A phenylalanine at the very end of the target chain stood out in this site, surrounded by side chains from a nanobody's framework and all three of its CDR loops. The target was 6,7-dimethyl-8-ribityllumazine synthase from Pseudomonadota, an enzyme of riboflavin biosynthesis. Nothing was measured at the bench: the structures were predicted, and every effect was judged by a computed score of the interface.

Target sequence: MEVLPKRILIIDANYYDEISANLMNGINSAIEDLGQKDTKIKKSNIFLSHRVVSGALEIPQAINLILSNEFHHSFDNRISGIIAVGCVIRGETSHYDIVADNSARGIMDLSFKYNIPITNAILTVDNYDQALKRSKDKGQHALKALLGLIDLMIIDDF

Starting nanobody, 122 residues: QLQLVESGGGLVQPGGSLRLSCEASGFTFAFLIMGWYRQAPGKQRELVAFIGILGTLKYADSVKGRFTISRDNAKNTVYLQMNSLRPEDTAIYYCATPRDWDYRRPKSDLYWGKGTPVTVSS

Numbering ran sequentially along each chain, with no antibody scheme. At the start, the binder's CDR1 lay against target V3, L34 and I46 and their neighbours. CDR2 followed the target helix from K144 to D156, just ahead of the terminal F158, and CDR3 reached both ends of the target chain and the loop around R78.

The first step, F31R in the binder's CDR1, made predicted affinity fall sharply. The phenylalanine had rested on target I31, L34, G35 and I46, with a backbone hydrogen bond to K6. With arginine, the complex could not be modelled reliably. A charged side chain probably suited this nonpolar patch poorly, and the start remained the running best.

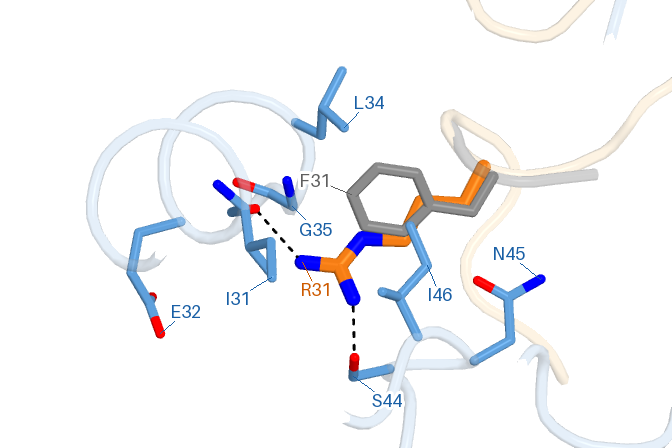
F31R is shown with the old side chain in gray, the new one in orange and target residues, including I31, L34, G35 and I46, in blue. The close-ups each come from a single predicted structure, whose polar contacts are dashed; only those that persist from model to model count as bonds in the text.

G52R, in CDR2, was also far inferior by the score and was discarded. The glycine had only grazed target D151, whereas arginine formed salt bridges with D151 and D156 and hydrogen bonds to the backbone of D151 and I154. However, binder I53 came off target K6, and binder L54 off L147. Making room for the long side chain may have cost more than its new bonds returned.

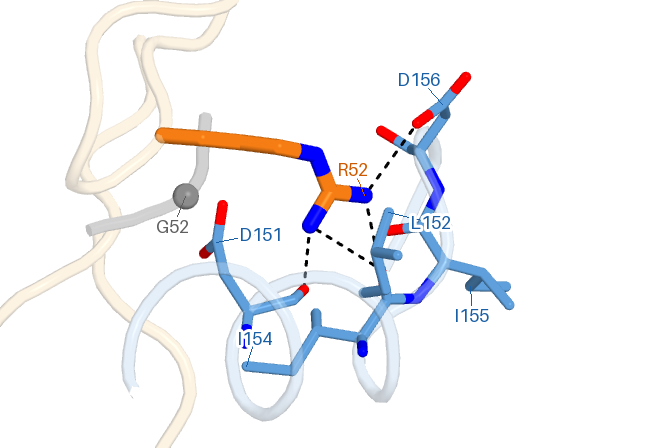
G52R is shown with target D151, I154, I155 and D156.

With K58F, further along CDR2, predicted affinity decreased. The lysine had lain against target I155, hydrogen-bonded to its backbone and paired with the charge of D156. Phenylalanine could supply neither polar interaction and found no lasting contact of its own, so lysine stayed.

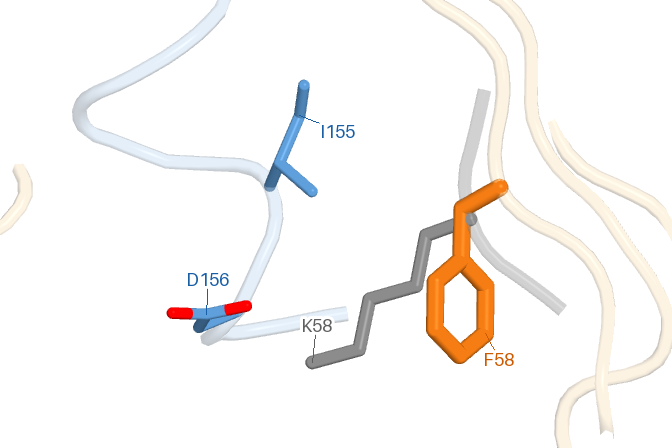
K58F is shown beside target I155 and D156.

The CDR2 substitution L54M raised predicted affinity and entered the running best. Methionine preserved the leucine's packing on target K144 and L147 and its backbone hydrogen bond to D151, and it also reached G148. A glycine leaves a shallow spot on a helix, which a flexible, unbranched side chain plausibly filled better. The gain came even though binder Y37 stopped packing against target F158, and binder Y103 against I154.

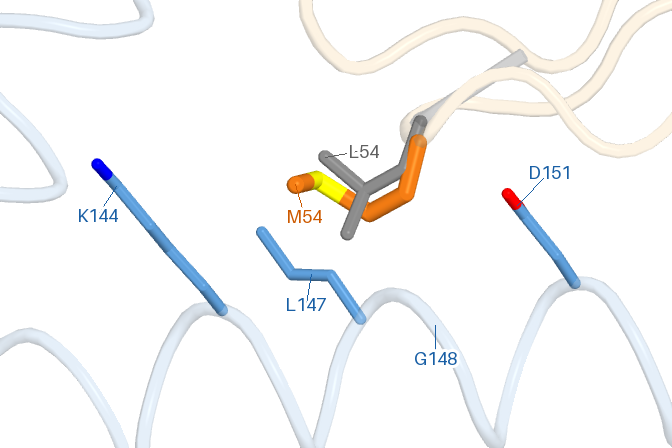
L54M is shown with target K144, L147, G148 and D151.

Predicted affinity fell when F31M was made in that design. Methionine held on to target L34, I46 and L147, kept the backbone bond to K6 and added N45, but it gave up the ring's contacts with I31 and G35. Taken with the arginine variant, this suggested that the patch needed a broad side chain as well as a nonpolar one. Binder F31 was retained.

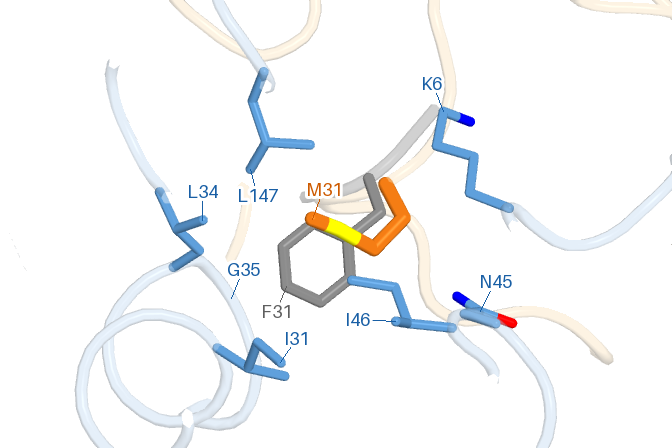
F31M is shown among target I31, L34, G35, N45, I46 and L147.

One position earlier, A30Y was expected to hurt binding and was not kept. The alanine had sat at the edge of target L34 and G35. Tyrosine packed against L34, and binder Y37 recovered its packing on target F158. These added contacts did not explain the decline.

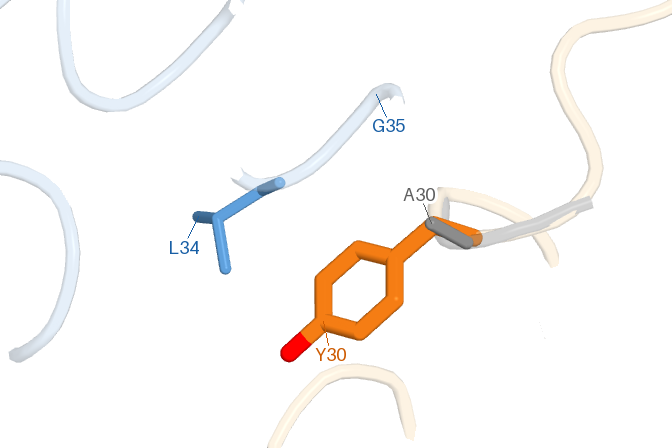
A30Y is shown next to target L34 and G35.

In CDR3, W101Y proved superior by the score and became part of the running best. Just before this step, the tryptophan had touched target S80 and I154. Tyrosine kept I154 and exchanged S80 for K6 and I150. The smaller ring may have settled more easily between the target's strand and helix.

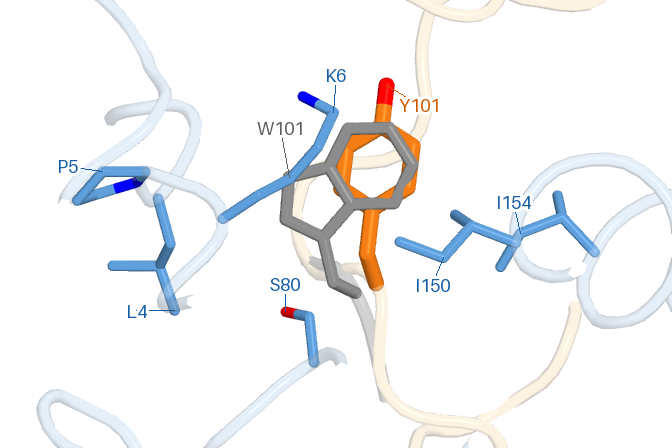
W101Y is shown with target K6, S80, I150 and I154.

P98V, near the start of CDR3, increased predicted affinity and was carried forward with L54M and W101Y. Proline had contacted target I154 and F158 and valine contacted only F158, so the benefit probably arose elsewhere. Binder F31 gained packing on target L147, binder Y37 a hydrogen bond to the F158 backbone, and binder K58 a salt bridge with D156. Within CDR3, Y101 left target K6, and Y103 left target N115 and M153. Removing proline's backbone constraint may have let the loop reseat.

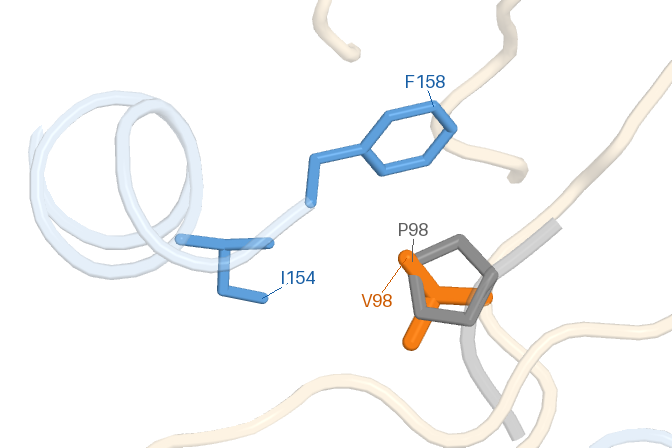
P98V is shown with target I154 and F158.

Y103L brought a large fall in predicted affinity and was dropped. The tyrosine had packed against target H73, R78 and I116, with hydrogen bonds to H73 and the backbone of I79. Leucine, which has no polar group on its side chain, lay on target M153 and I154 instead. Binder Y101 also lost its hydrogen bonds to target R78 and D157, suggesting that Y103 had helped position this stretch of CDR3.

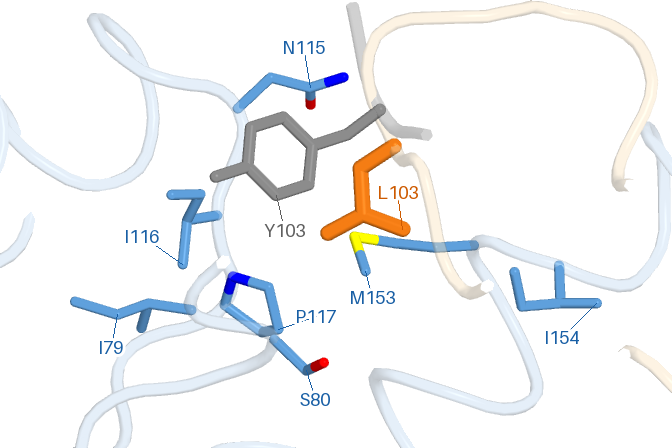
Y103L is shown with target I79, I116, M153 and I154.

S108R, later in CDR3, left predicted affinity about where it was, and serine stayed. Arginine kept the serine's main-chain pairing with target D157 and added a salt bridge to it, along with packing on I154, D157 and F158 and a hydrogen bond to the M153 backbone. Losses elsewhere may have cancelled these gains, as binder K58 parted from target D156 and binder Y101 lost its bond to R78.

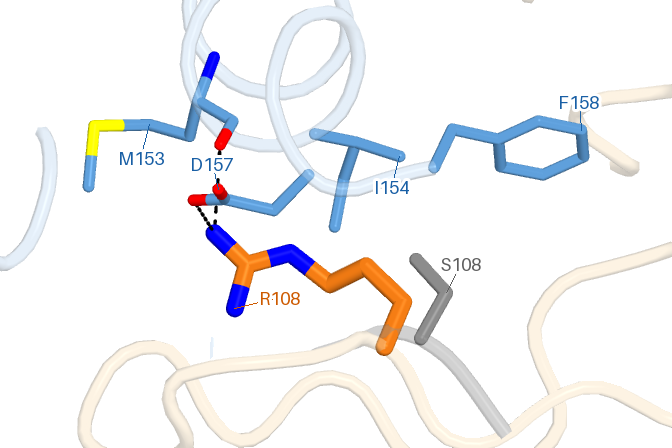
S108R is shown with target M153, I154, D157 and F158.

By the score, L110W was roughly level with the running best, and it was not adopted. The leucine had been one of several binder residues around target F158, while tryptophan made no consistent contact. Binder I33 also lost target F158, although binder F50 gained I154. The leucine's contact therefore seemed dispensable.

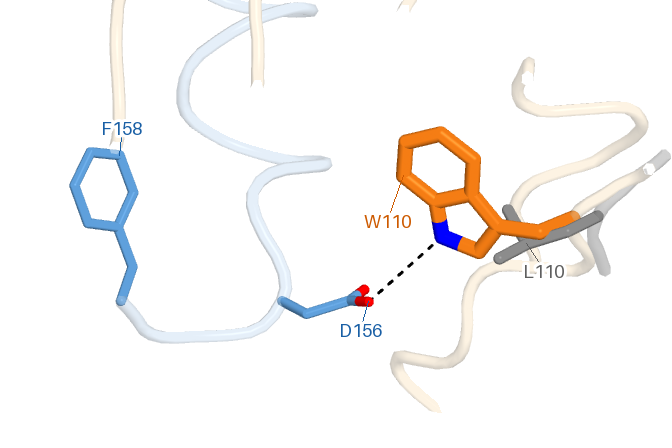
L110W is shown with target D156 and F158.

Predicted affinity decreased steeply with I33P in CDR1, so isoleucine was retained. Both residues packed against target I154 and F158, and the differences appeared in CDR3. There, V98 traded target F158 for I154, while Y101 and Y103 lost hydrogen bonds to target D157 and I79, respectively. Proline lacks a backbone NH and restricts the chain, which may have distorted the support for that loop.

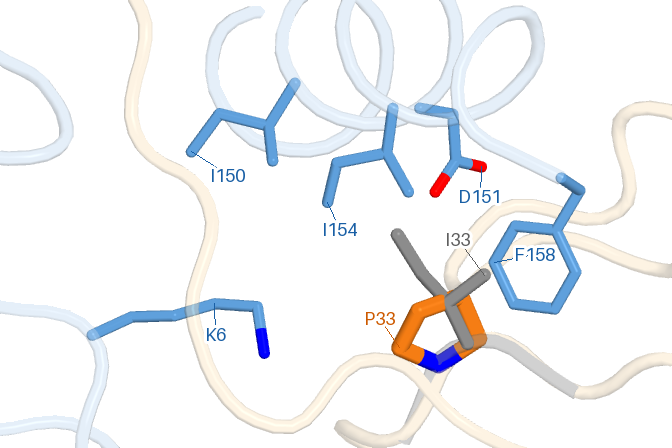
I33P is shown with target I150, D151, I154 and F158.

The adjacent binder substitution M34I was expected to hurt binding greatly and was set aside. Neither side chain did more than brush target F158. Even so, binder Y101 lost its hold on target R78 and M153, and binder Y103 its bond to the I79 backbone. This position usually faces a nanobody's core, so a branched replacement might have shifted the loops from beneath.

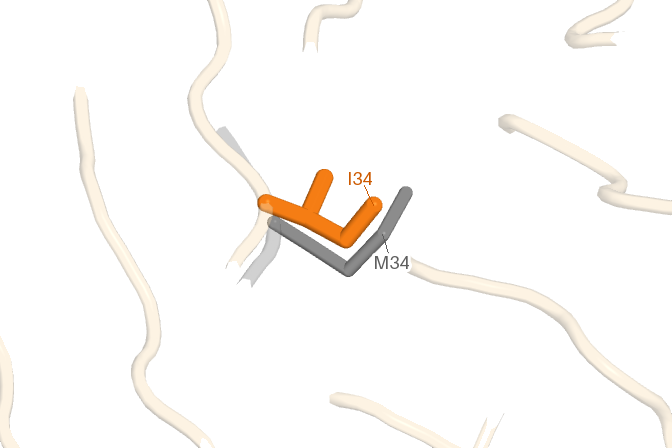
M34I is shown with no target residue close enough to be drawn.

D100G lowered predicted affinity, leaving the running best unchanged. The CDR3 aspartate had formed a salt bridge with target R78 and leaned on L4 and F75. Glycine lost the charge pair and scarcely reached the other two residues. Those losses, perhaps together with a looser loop, were the likely cause.

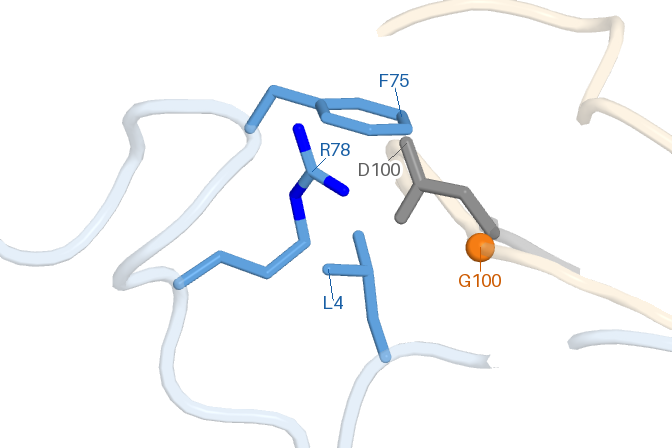
D100G is shown with target L4, F75 and R78.

G55D, in CDR2, made no appreciable difference to predicted affinity and was not taken forward. Glycine and aspartate alike stayed on the fringe of target D151, and no other contacts changed. The new carboxylate presumably pointed far enough away to avoid much repulsion.

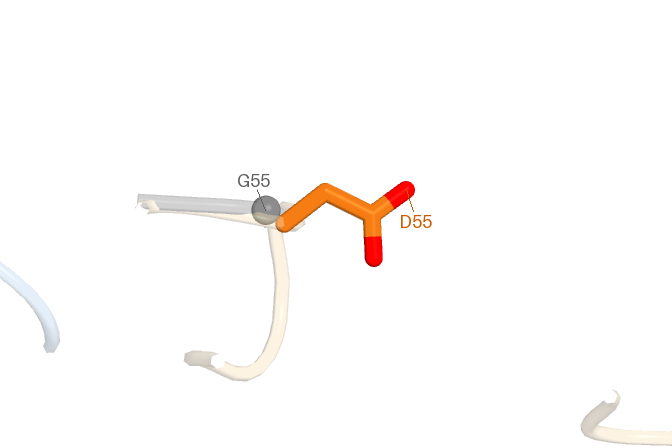
G55D is shown without target residues, none being near enough to draw.

I53F came out inferior by the score, and isoleucine stayed. The ring kept the contacts with target K6 and L147 and the backbone bond to D151, and it added packing on I150 and D151. Meanwhile, binder F31 lost target L147, and F158 lost both its contact with binder I33 and its backbone bond from binder Y37. Extra bulk at the helix may have displaced these other parts of the interface.

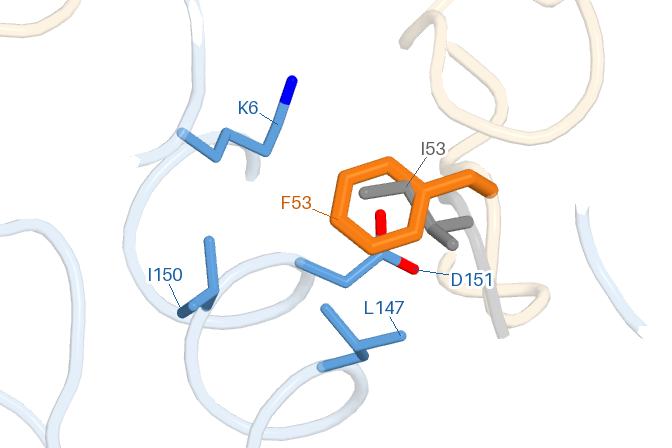
I53F is shown with target K6, L147, I150 and D151.

Predicted affinity held roughly steady with V98L, so valine was kept. Leucine rested on target I154 in place of F158, and binder S108 lost its main-chain bond with target D157. That both aliphatic residues served, with different partners, fitted the idea that removing proline had mattered more than a particular contact.

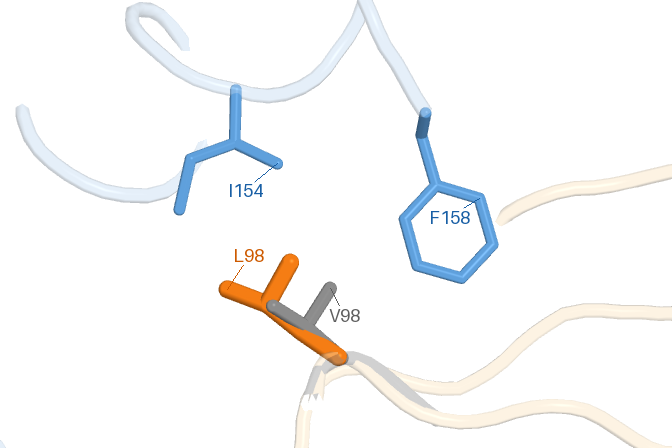
V98L is shown beside target I154 and F158.

K58P decreased predicted affinity and was rejected. Proline touched target I155 and F158 but could not replace the lysine's salt bridge with D156, and binder Y37 lost its bond to the F158 backbone. Phenylalanine had removed the same charge and also fared worse, which pointed to the salt bridge as a useful feature.

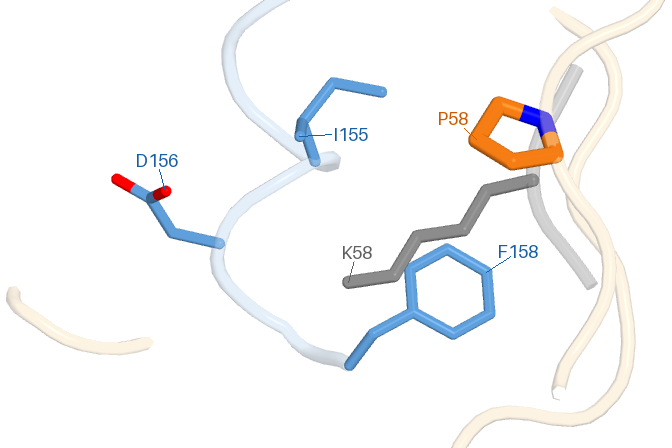
K58P is shown with target I155, D156 and F158.

The best design overall carried L54M, P98V and W101Y. Its predicted affinity was far above that of the start, and its interface was modelled with confidence.

Final sequence: QLQLVESGGGLVQPGGSLRLSCEASGFTFAFLIMGWYRQAPGKQRELVAFIGIMGTLKYADSVKGRFTISRDNAKNTVYLQMNSLRPEDTAIYYCATVRDYDYRRPKSDLYWGKGTPVTVSS

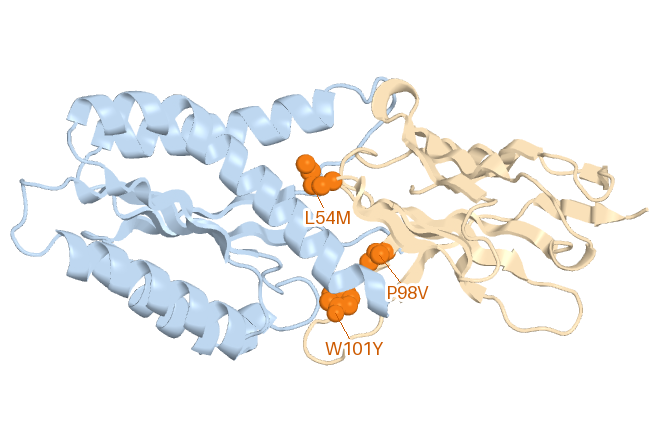
The whole final complex is shown with the target in pale blue, the binder in pale orange and the side chains that differ from the start as orange spheres.

Against this target, the predictions favored a broad aromatic ring at binder position 31, covering target I31, L34, G35 and I46. Along the target's C-terminal helix, they preferred isoleucine to phenylalanine at binder 53, methionine to leucine at 54, and a lysine at 58 to meet target D156. Target F158 sat among binder I33, Y37, L47, F50, V98 and L110, although position 98 accepted leucine as well as valine and position 110 tolerated tryptophan.

In CDR3, the predictions favored side chains that combined packing with polar bonds: aspartate at 100 for target R78, tyrosine at 101 for target M153, I154 and D157, and tyrosine at 103 for target H73 and the I79 backbone. They argued against arginine at binder 31 or 52, tyrosine at 30, proline at 33, 58 or 98, and isoleucine in place of binder M34. Larger side chains that added local contacts while disturbing those elsewhere often brought no predicted benefit.